The surface that the binder covers on its target, the RQC P-site tRNA stabilizing factor from unclassified Nitrospirota, takes in a lysine- and arginine-rich loop, one face of the adjoining helix, an alanine-containing turn and a stretch near the C-terminus.

Target sequence: MRLDLFLKTARLVKRRVVAQSLCEAGRVLVNGREARSSREIRTGDRIAVHYAARTVDIEVLIVPERPGRMNSPDLYRVLSETRVSGGEEPWKRSPS

Starting minibinder, 63 residues: DNLEIEIHELGEMKYMVEYIAWVRYKGRNYKLFIYVFKDITYKELMIDVIEDLIEEIEEAENQ

Folding the sequences together gives this model.
């Protein structure tokens, strides 16, 4: 499965063209190297996605033969997530 | 009105922007990350948030 399609199928991005844009910007690393959107993804690959404000590192567990919505978290596991302070949860400011 | 949504911009890149959507629905809190093109309309952004919310609810119900 292509890297761009995997990112969409895993719901790491909403749209395939967004995945392609990340790859073109050098924001997606596969096994520590920048990867083209056409890169073939295999089980055990480590993917780092550098979004605008956060980075998510994953390990590929399952590469489905067809894209789908069900059990997207089962396709990978999160190895780490680094984020810029994204603000506080709004509801925590009002004690119940 | 047991659905509350608050969307904040986390950061931007050349053509892209990252949002965080804080959602409260039926007493549960959800945190959704949305990464989209900068020219997204509010309607398109809200649709993306709702679609991601539905998927999160379905995953939580399957736990």
């Amino acid at each position: 499965m292509r890297l761009d399609l995997f990112l969409k199928t895993a719901r790491l991005v909403k749209r395939r063209v967004v995945a392609q844009s990340l790859c073109e910007a050098g924001r997606v690393l596969v096994n520590g190297r920048e990867a083209r959107s056409s890169r073939e993804i295999r089980t055990g690959d480590r993917i780092a996605v550098h979004y605008a404000a956060r980075t998510v590192d994953i390990e590929v567990l399952i590469v489905p033969e067809r894209p789908g919505r069900m059990n997207s978290p089962d396709l990978y596991r999160v190895l780490s997530e680094t984020r810029v302070s994204g603000g506080e949860e709004p509801w925590k400011r009002s004690p119940s | 009105d047991n659905l509350e949504i608050e969307i904040h911009e986390l950061g931007e890149m050349k053509y892209m922007v990252e949002y965080i959507a804080w959602v409260r629905y039926k007493g549960r809190n959800y945190k959704l990350f949305i990464y989209v093109f900068k020219d997204i309309t509010y309607k398109e952004l809200m649709i993306d948030v709702i679609e991601d919310l539905i998927e999160e609810i379905e995953e939580a119900e399957n736990q």

Nothing here is measured in an experiment; all structures and binding outcomes are computational predictions.

At the start, the binder's sheet lies against the target's helix, turn and C-terminal stretch, while acidic side chains on the binder's helix face the basic loop. Each round modifies the baseline, meaning the best design so far.

Round 1 changes lysine 31 to arginine and aspartate 48 to valine, and computed binding is about the same. Position 31, on the binder's third strand, has no lasting contact with either side chain. On the helix, Val48 gives up the salt bridge to target Arg15 and only grazes that residue and Lys14, suggesting that the bridge is dispensable. Neither substitution is kept.

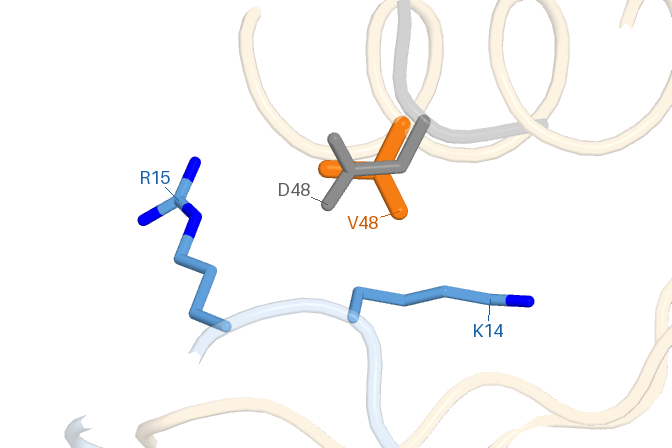
Aspartate 48 to valine beside target Lys14 and Arg15, with the old side chain in gray, the new one in orange and target residues in blue. Only one of the repeated predictions is pictured each time, with dashes for its possible hydrogen bonds; the discussion ignores those that don't recur across predictions.

Round 2, aspartate 48 to phenylalanine with glutamate 58 to glutamine, ranks about level with the baseline, which stays. Phe48 still rests on target Lys14, but the binder's helix loses salt bridges from position 48 to target Arg15, from 58 to Arg69 and from 59 to Arg11. Exposed ion pairs often contribute little because water competes for them, which may apply here.

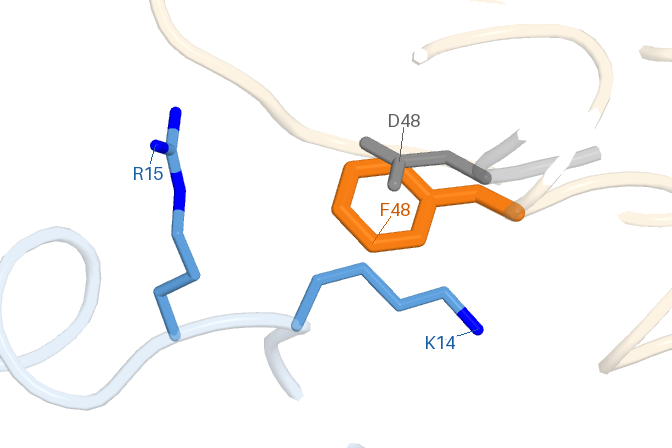
Aspartate 48 to phenylalanine, with target Lys14 and Arg15.

Round 3 combines glutamate 12 to aspartate, valine 36 to threonine and glutamate 55 to alanine. Predicted affinity increases. Position 12 still just brushes target Ala52, and Thr36 comes into light contact with target Arg15 and Val18. Ala55 stays against target Arg11 while shedding the salt bridges to Arg11 and Arg69, and elsewhere binder Glu6 gains one to target Arg93. A smaller residue at 55 may let the helix settle more comfortably, though no substitution is tested alone. All three are carried forward.

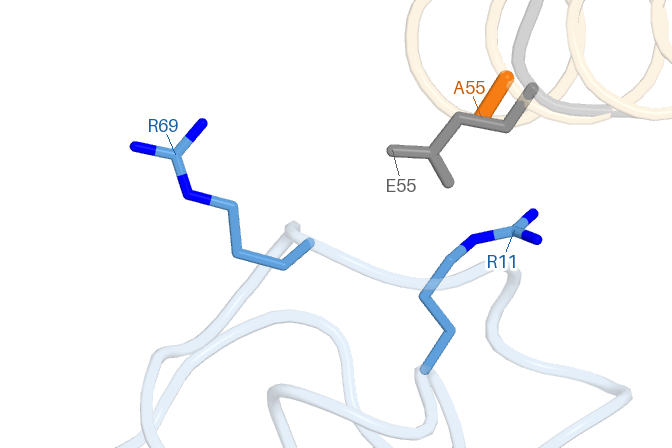
Glutamate 55 to alanine, with target Arg11 and Arg69.

In round 4, glutamate 6 to proline, glutamate 18 to aspartate and arginine 24 to lysine together rank far worse and are dropped. No reliable bound arrangement emerges, so only the old contacts offer clues. Binder Glu6 lies on target Pro90 and binder Arg24 on target Trp91. Glu18, on the binder's second strand, hydrogen-bonds to the backbone of target Ala52, Ala53 and Arg54 and pairs with the Arg54 charge. Aspartate may be too short for this, and proline may distort the first strand.

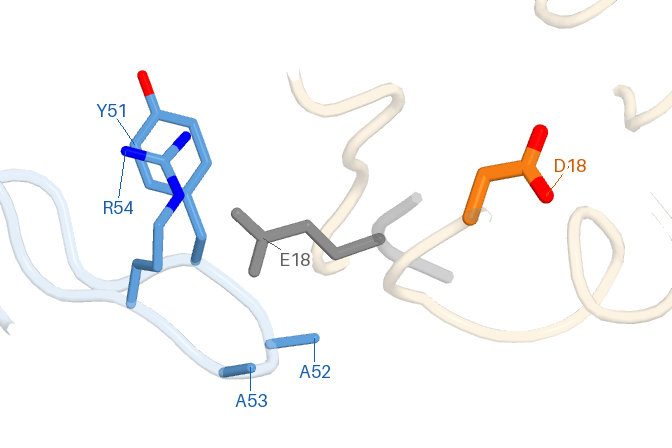
Glutamate 18 to aspartate, overlaid on the baseline pose beside target Tyr51, Ala52, Ala53 and Arg54.

Round 5 takes glutamate 18 to proline and phenylalanine 37 to methionine, and computed binding goes down sharply. The binder cannot be placed with confidence. Proline removes the carboxylate that holds the target's turn and fits poorly in a strand, while methionine replaces a ring that covers target Val17, Val18 and Ser21. Either could be responsible, and the baseline stands.

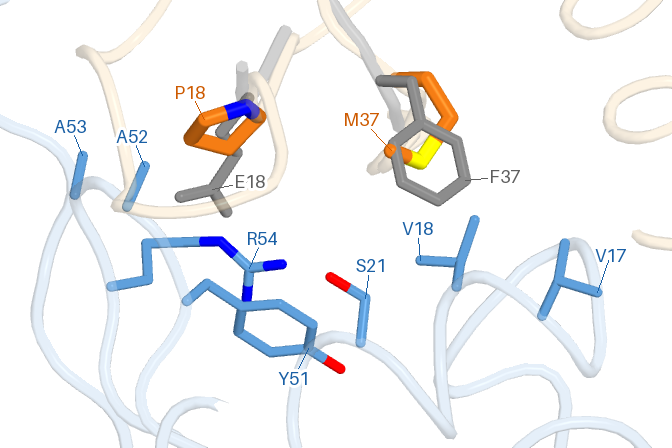
Glutamate 18 to proline and phenylalanine 37 to methionine, overlaid on the baseline pose near target Val17, Val18, Ser21 and Tyr51 through Arg54.

Round 6, phenylalanine 33 to glutamate with glutamate 59 to serine, comes out far behind in the prediction and is discarded. Its docking is uncertain. In the baseline, Phe33 sits against target Arg54 and Val84, a partly nonpolar spot where a carboxylate may be costly. Binder Glu59 forms a salt bridge with target Arg11 and hydrogen-bonds to target Ser72, links that serine is probably too short to keep.

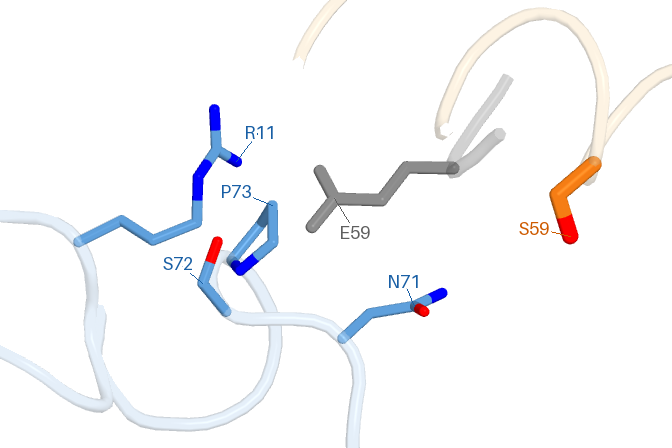
Glutamate 59 to serine, overlaid on the baseline pose with target Arg11, Asn71, Ser72 and Pro73.

Round 7 changes isoleucine 5 to asparagine and alanine 55 to tryptophan. Predicted affinity decreases greatly, and no dependable complex is found. Tryptophan may be too bulky where Ala55 meets target Arg11. Binder Ile5 has no persistent target contact, so any harm from asparagine would more likely come through the binder's own fold. Both are set aside.

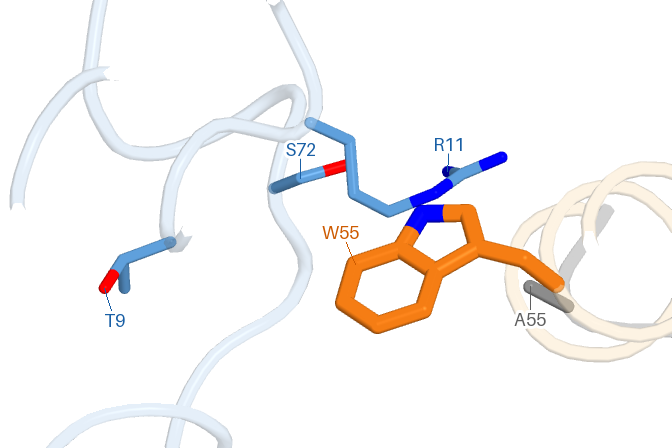
Alanine 55 to tryptophan, overlaid on the baseline pose with target Thr9, Arg11 and Ser72.

With aspartate 48 to glutamate and glutamate 59 to phenylalanine, round 8 ranks far worse and leaves the baseline in place. The binding mode is unresolved. Position 48 keeps the charge that suits target Lys14 and Arg15, whereas Phe59 can reproduce neither the salt bridge to target Arg11 nor the side-chain hydrogen bonding to Ser72. That makes position 59 the likelier cause.

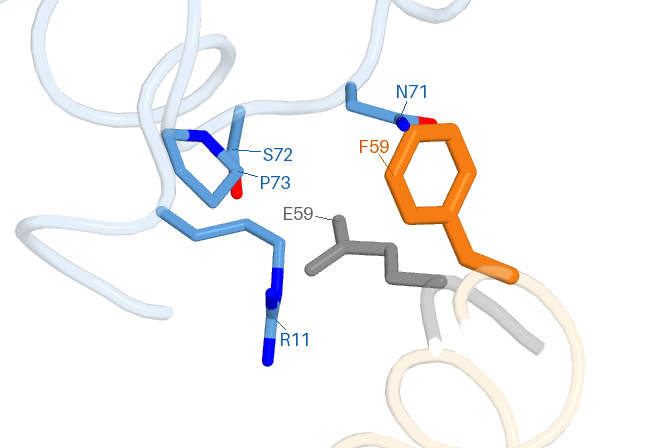
Glutamate 59 to phenylalanine, overlaid on the baseline pose with target Arg11, Asn71, Ser72 and Pro73.

Round 9 brings methionine 13 to phenylalanine, aspartate 48 to asparagine and asparagine 62 to aspartate, and computed binding goes down. In a binder loop, Phe13 touches target Arg27 and Ala52 as methionine does. Asn48 loses the salt bridge to target Arg15, and Asp62 a faint contact with target Asn71. Bridges from binder Glu6 to target Arg93 and binder Glu56 to target Arg11 also disappear, so the cost may be spread across several sites. Nothing is retained.

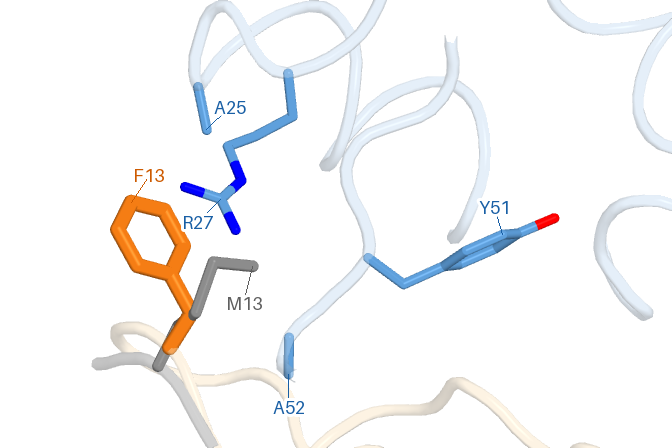
Methionine 13 to phenylalanine, with target Ala25, Arg27, Tyr51 and Ala52.

In round 10, glutamate 6 to glutamine, methionine 13 to arginine and glutamate 59 to aspartate come out far behind in the prediction and are dropped. Without a trustworthy structure, several explanations remain. Gln6 lacks the charge that pairs with target Arg93, Arg13 would put a positive charge beside target Arg27, and Asp59 may fall short of target Arg11 and Ser72.

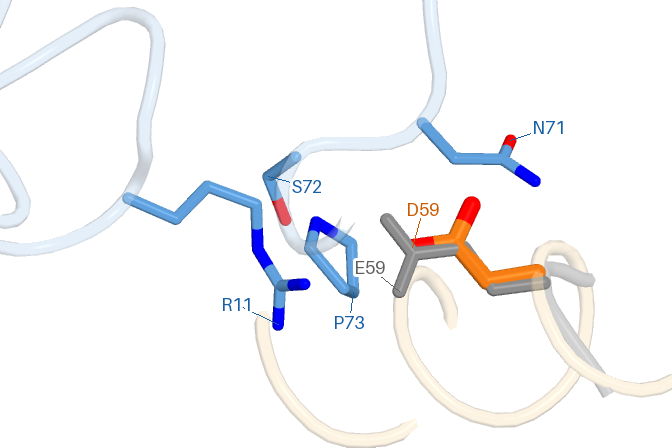
Glutamate 59 to aspartate, overlaid on the baseline pose with target Arg11, Asn71, Ser72 and Pro73.

Round 11 changes leucine 10 to isoleucine and aspartate 12 back to glutamate, and it ranks better. On the first strand, Ile10 keeps leucine's contact with target Val84 and adds target Ala53, while position 12 remains at the fringe of target Ala52. Isoleucine's branched shape suits a strand and plausibly fills this nonpolar spot better, although Glu12 may contribute. Both enter the baseline.

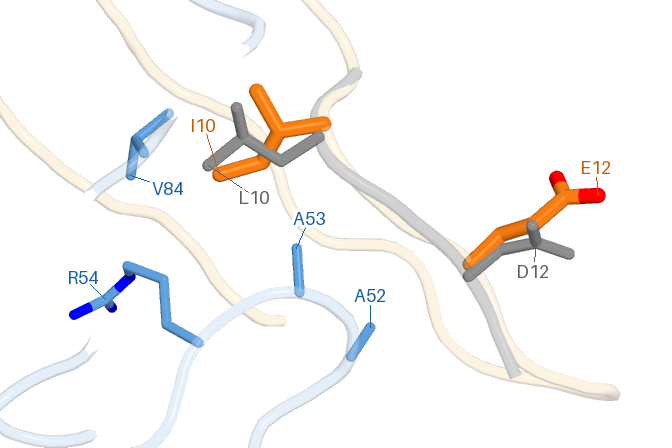
Leucine 10 to isoleucine and aspartate 12 to glutamate, with target Ala52, Ala53, Arg54 and Val84.

Round 12, asparagine 62 to glutamine, leaves predicted affinity essentially unchanged. The longer amide at the end of the helix hydrogen-bonds to target Asn71, but binder Glu59 loses its bond to the backbone of target Ser72. The effects may cancel, and Asn62 stays.

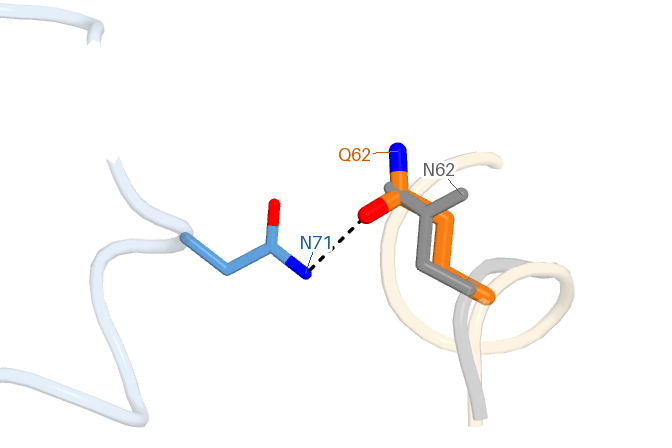
Asparagine 62 to glutamine, with target Asn71.

Round 13 pairs glutamate 6 to phenylalanine with aspartate 48 to valine. Computed binding goes up. Phe6 lies on target Pro90 and Val48 on target Lys14, without the former salt bridges to target Arg93 and Arg15. New hydrogen bonds join binder Glu4 to target Trp91 and the backbone of binder Asp52 to target Arg11. Aromatic rings stack well on proline, and Val48 made no evident difference in round 1, so Phe6 is the likelier contributor, though it is not isolated. Both are kept.

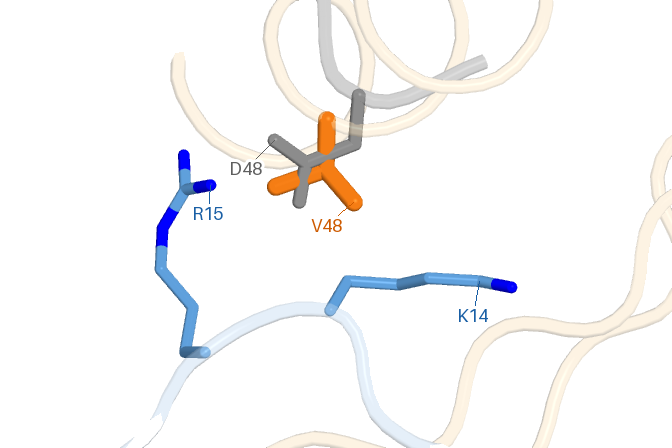
Aspartate 48 to valine, with target Lys14 and Arg15.

In round 14, phenylalanine 33 to proline alone ranks far worse, yielding no credible complex. Proline removes the ring from target Arg54 and Val84 and takes a backbone hydrogen-bond donor out of the binder's third strand. Lost packing and a disturbed sheet are both plausible causes. Phe33 remains.

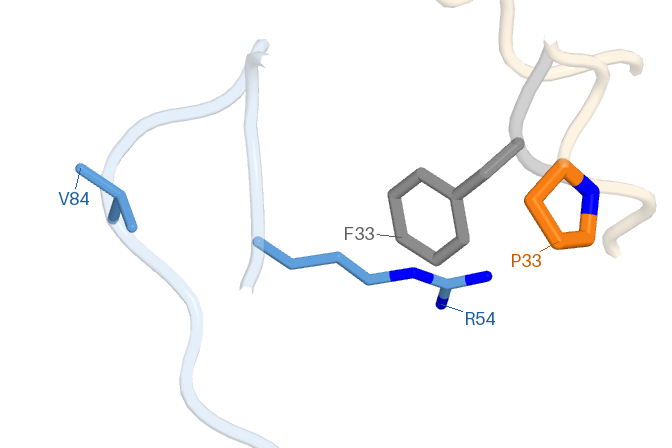
Phenylalanine 33 to proline, overlaid on the baseline pose with target Arg54 and Val84.

Round 15 changes only glutamate 4 to isoleucine, and the design comes out ahead in the prediction. On the first strand, a hydrogen bond to target Trp91 gives way to nonpolar contact with the same residue. Binder Asn29 now hydrogen-bonds to Trp91, and the backbone of binder Phe33 to target Lys14. The tryptophan appears to gain a hydrophobic neighbour while still having a polar partner. Ile4 joins the baseline.

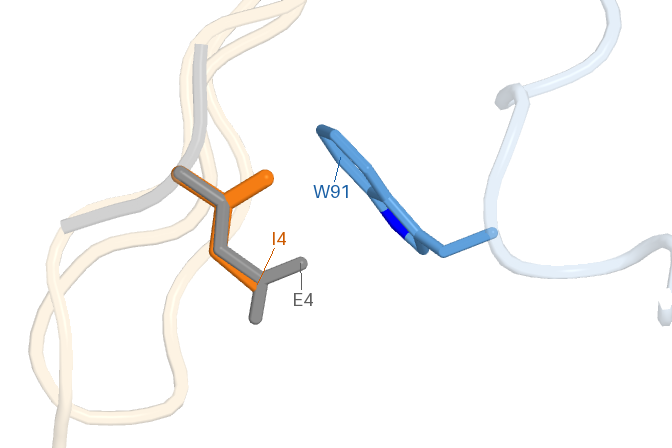
Glutamate 4 to isoleucine, with target Trp91.

Round 16 combines tyrosine 15 to lysine, alanine 55 to aspartate and asparagine 62 to glutamine. Predicted affinity decreases steeply. Loop position 15 stays out of the interface, Asp55 gains a salt bridge to target Arg11, and Gln62 hydrogen-bonds to target Asn71. Against this, binder Asn29 no longer rests on target Trp91, and backbone bonds from binder Phe33 and Glu59 to target Lys14 and Asn71 vanish. These mixed changes do not clearly explain so large a drop. The baseline is unchanged.

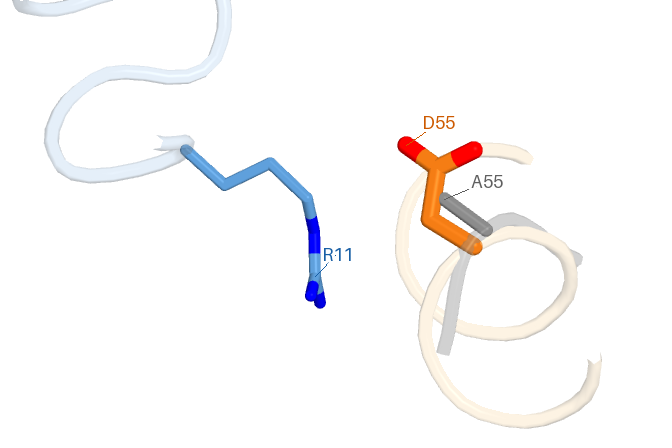
Alanine 55 to aspartate, with target Arg11.

With phenylalanine 33 to glutamate and alanine 55 to glutamine in round 17, computed binding goes down by a wide margin. Glu33 forms a salt bridge with target Arg54, but loses contact with target Val84 and sits near the like charge of target Glu81. Binder Ile10 also comes away from Arg54 and Val84, suggesting that a nonpolar cluster has opened. Gln55 still touches target Arg11, though its size may add to the cost. Neither is adopted.

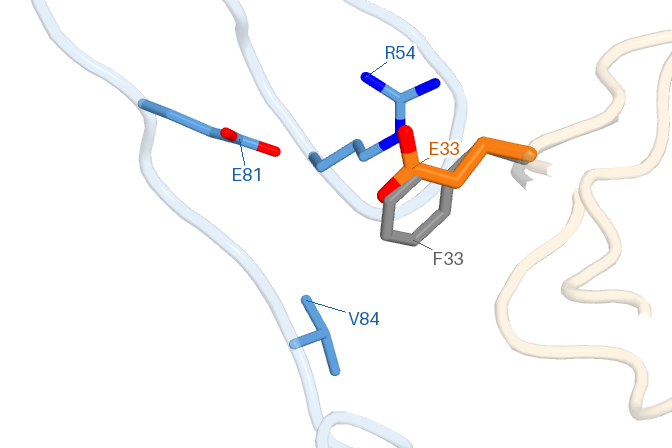
Phenylalanine 33 to glutamate, with target Arg54, Glu81 and Val84.

Round 18, glutamate 18 to aspartate with aspartate 52 to glutamate, ranks far worse and is not kept. The binder has no well-defined placement even though both charges are preserved. In the baseline, Asp52 bridges target Arg11 and Lys14, and Glu18 reaches the backbone of the target's turn. Side-chain length probably matters at one or both sites.

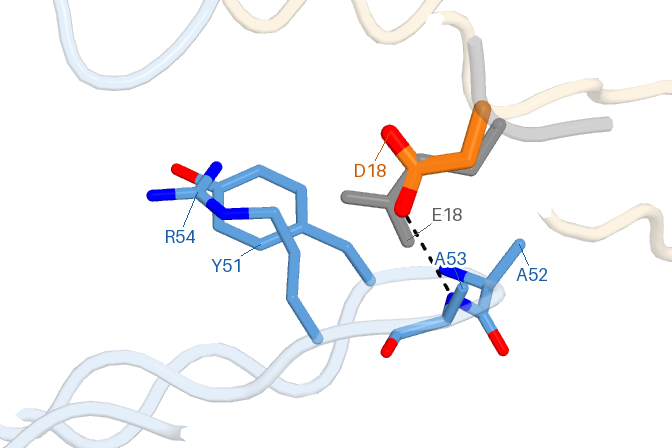
Glutamate 18 to aspartate, overlaid on the baseline pose with target Tyr51, Ala52, Ala53 and Arg54.

The best design is the one from round 15, which ranks far better than the start and has a confidently predicted interface. It carries glutamate 4 to isoleucine, glutamate 6 to phenylalanine, leucine 10 to isoleucine, valine 36 to threonine, aspartate 48 to valine and glutamate 55 to alanine.

Final sequence: DNLIIFIHEIGEMKYMVEYIAWVRYKGRNYKLFIYTFKDITYKELMIVVIEDLIAEIEEAENQ

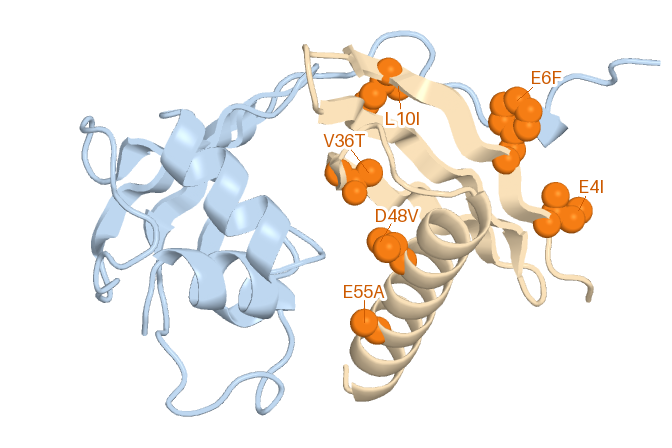
The whole final complex, with the target in pale blue, the binder in pale orange and side chains that differ from the start as orange spheres.

Against this target, the predictions favor a largely nonpolar sheet face. Binder Ile4, Phe6 and Trp22 gather around target Pro90 and Trp91, with binder Asn29 supplying hydrogen bonds. Binder Ile10 and Phe33 cover target Arg54 and Val84, and the aromatic Tyr35 and Phe37 lie on the target's helix, although Trp22, Asn29 and Tyr35 are never varied. Within this face, the predictions favor glutamate at 18, long enough to reach the backbone of target Ala52 through Arg54.

On the binder's helix, they favor aspartate at 52 and glutamate at 59 around target Arg11, Lys14 and Ser72, with a small alanine at 55, while position 48 can do without its charge. Much of this rests on combined substitutions. The designs that fare worst in the predictions put proline in a strand, place an acid at 33, shorten Glu18, replace Glu59 or enlarge Ala55, and a new salt bridge is not enough to rescue them.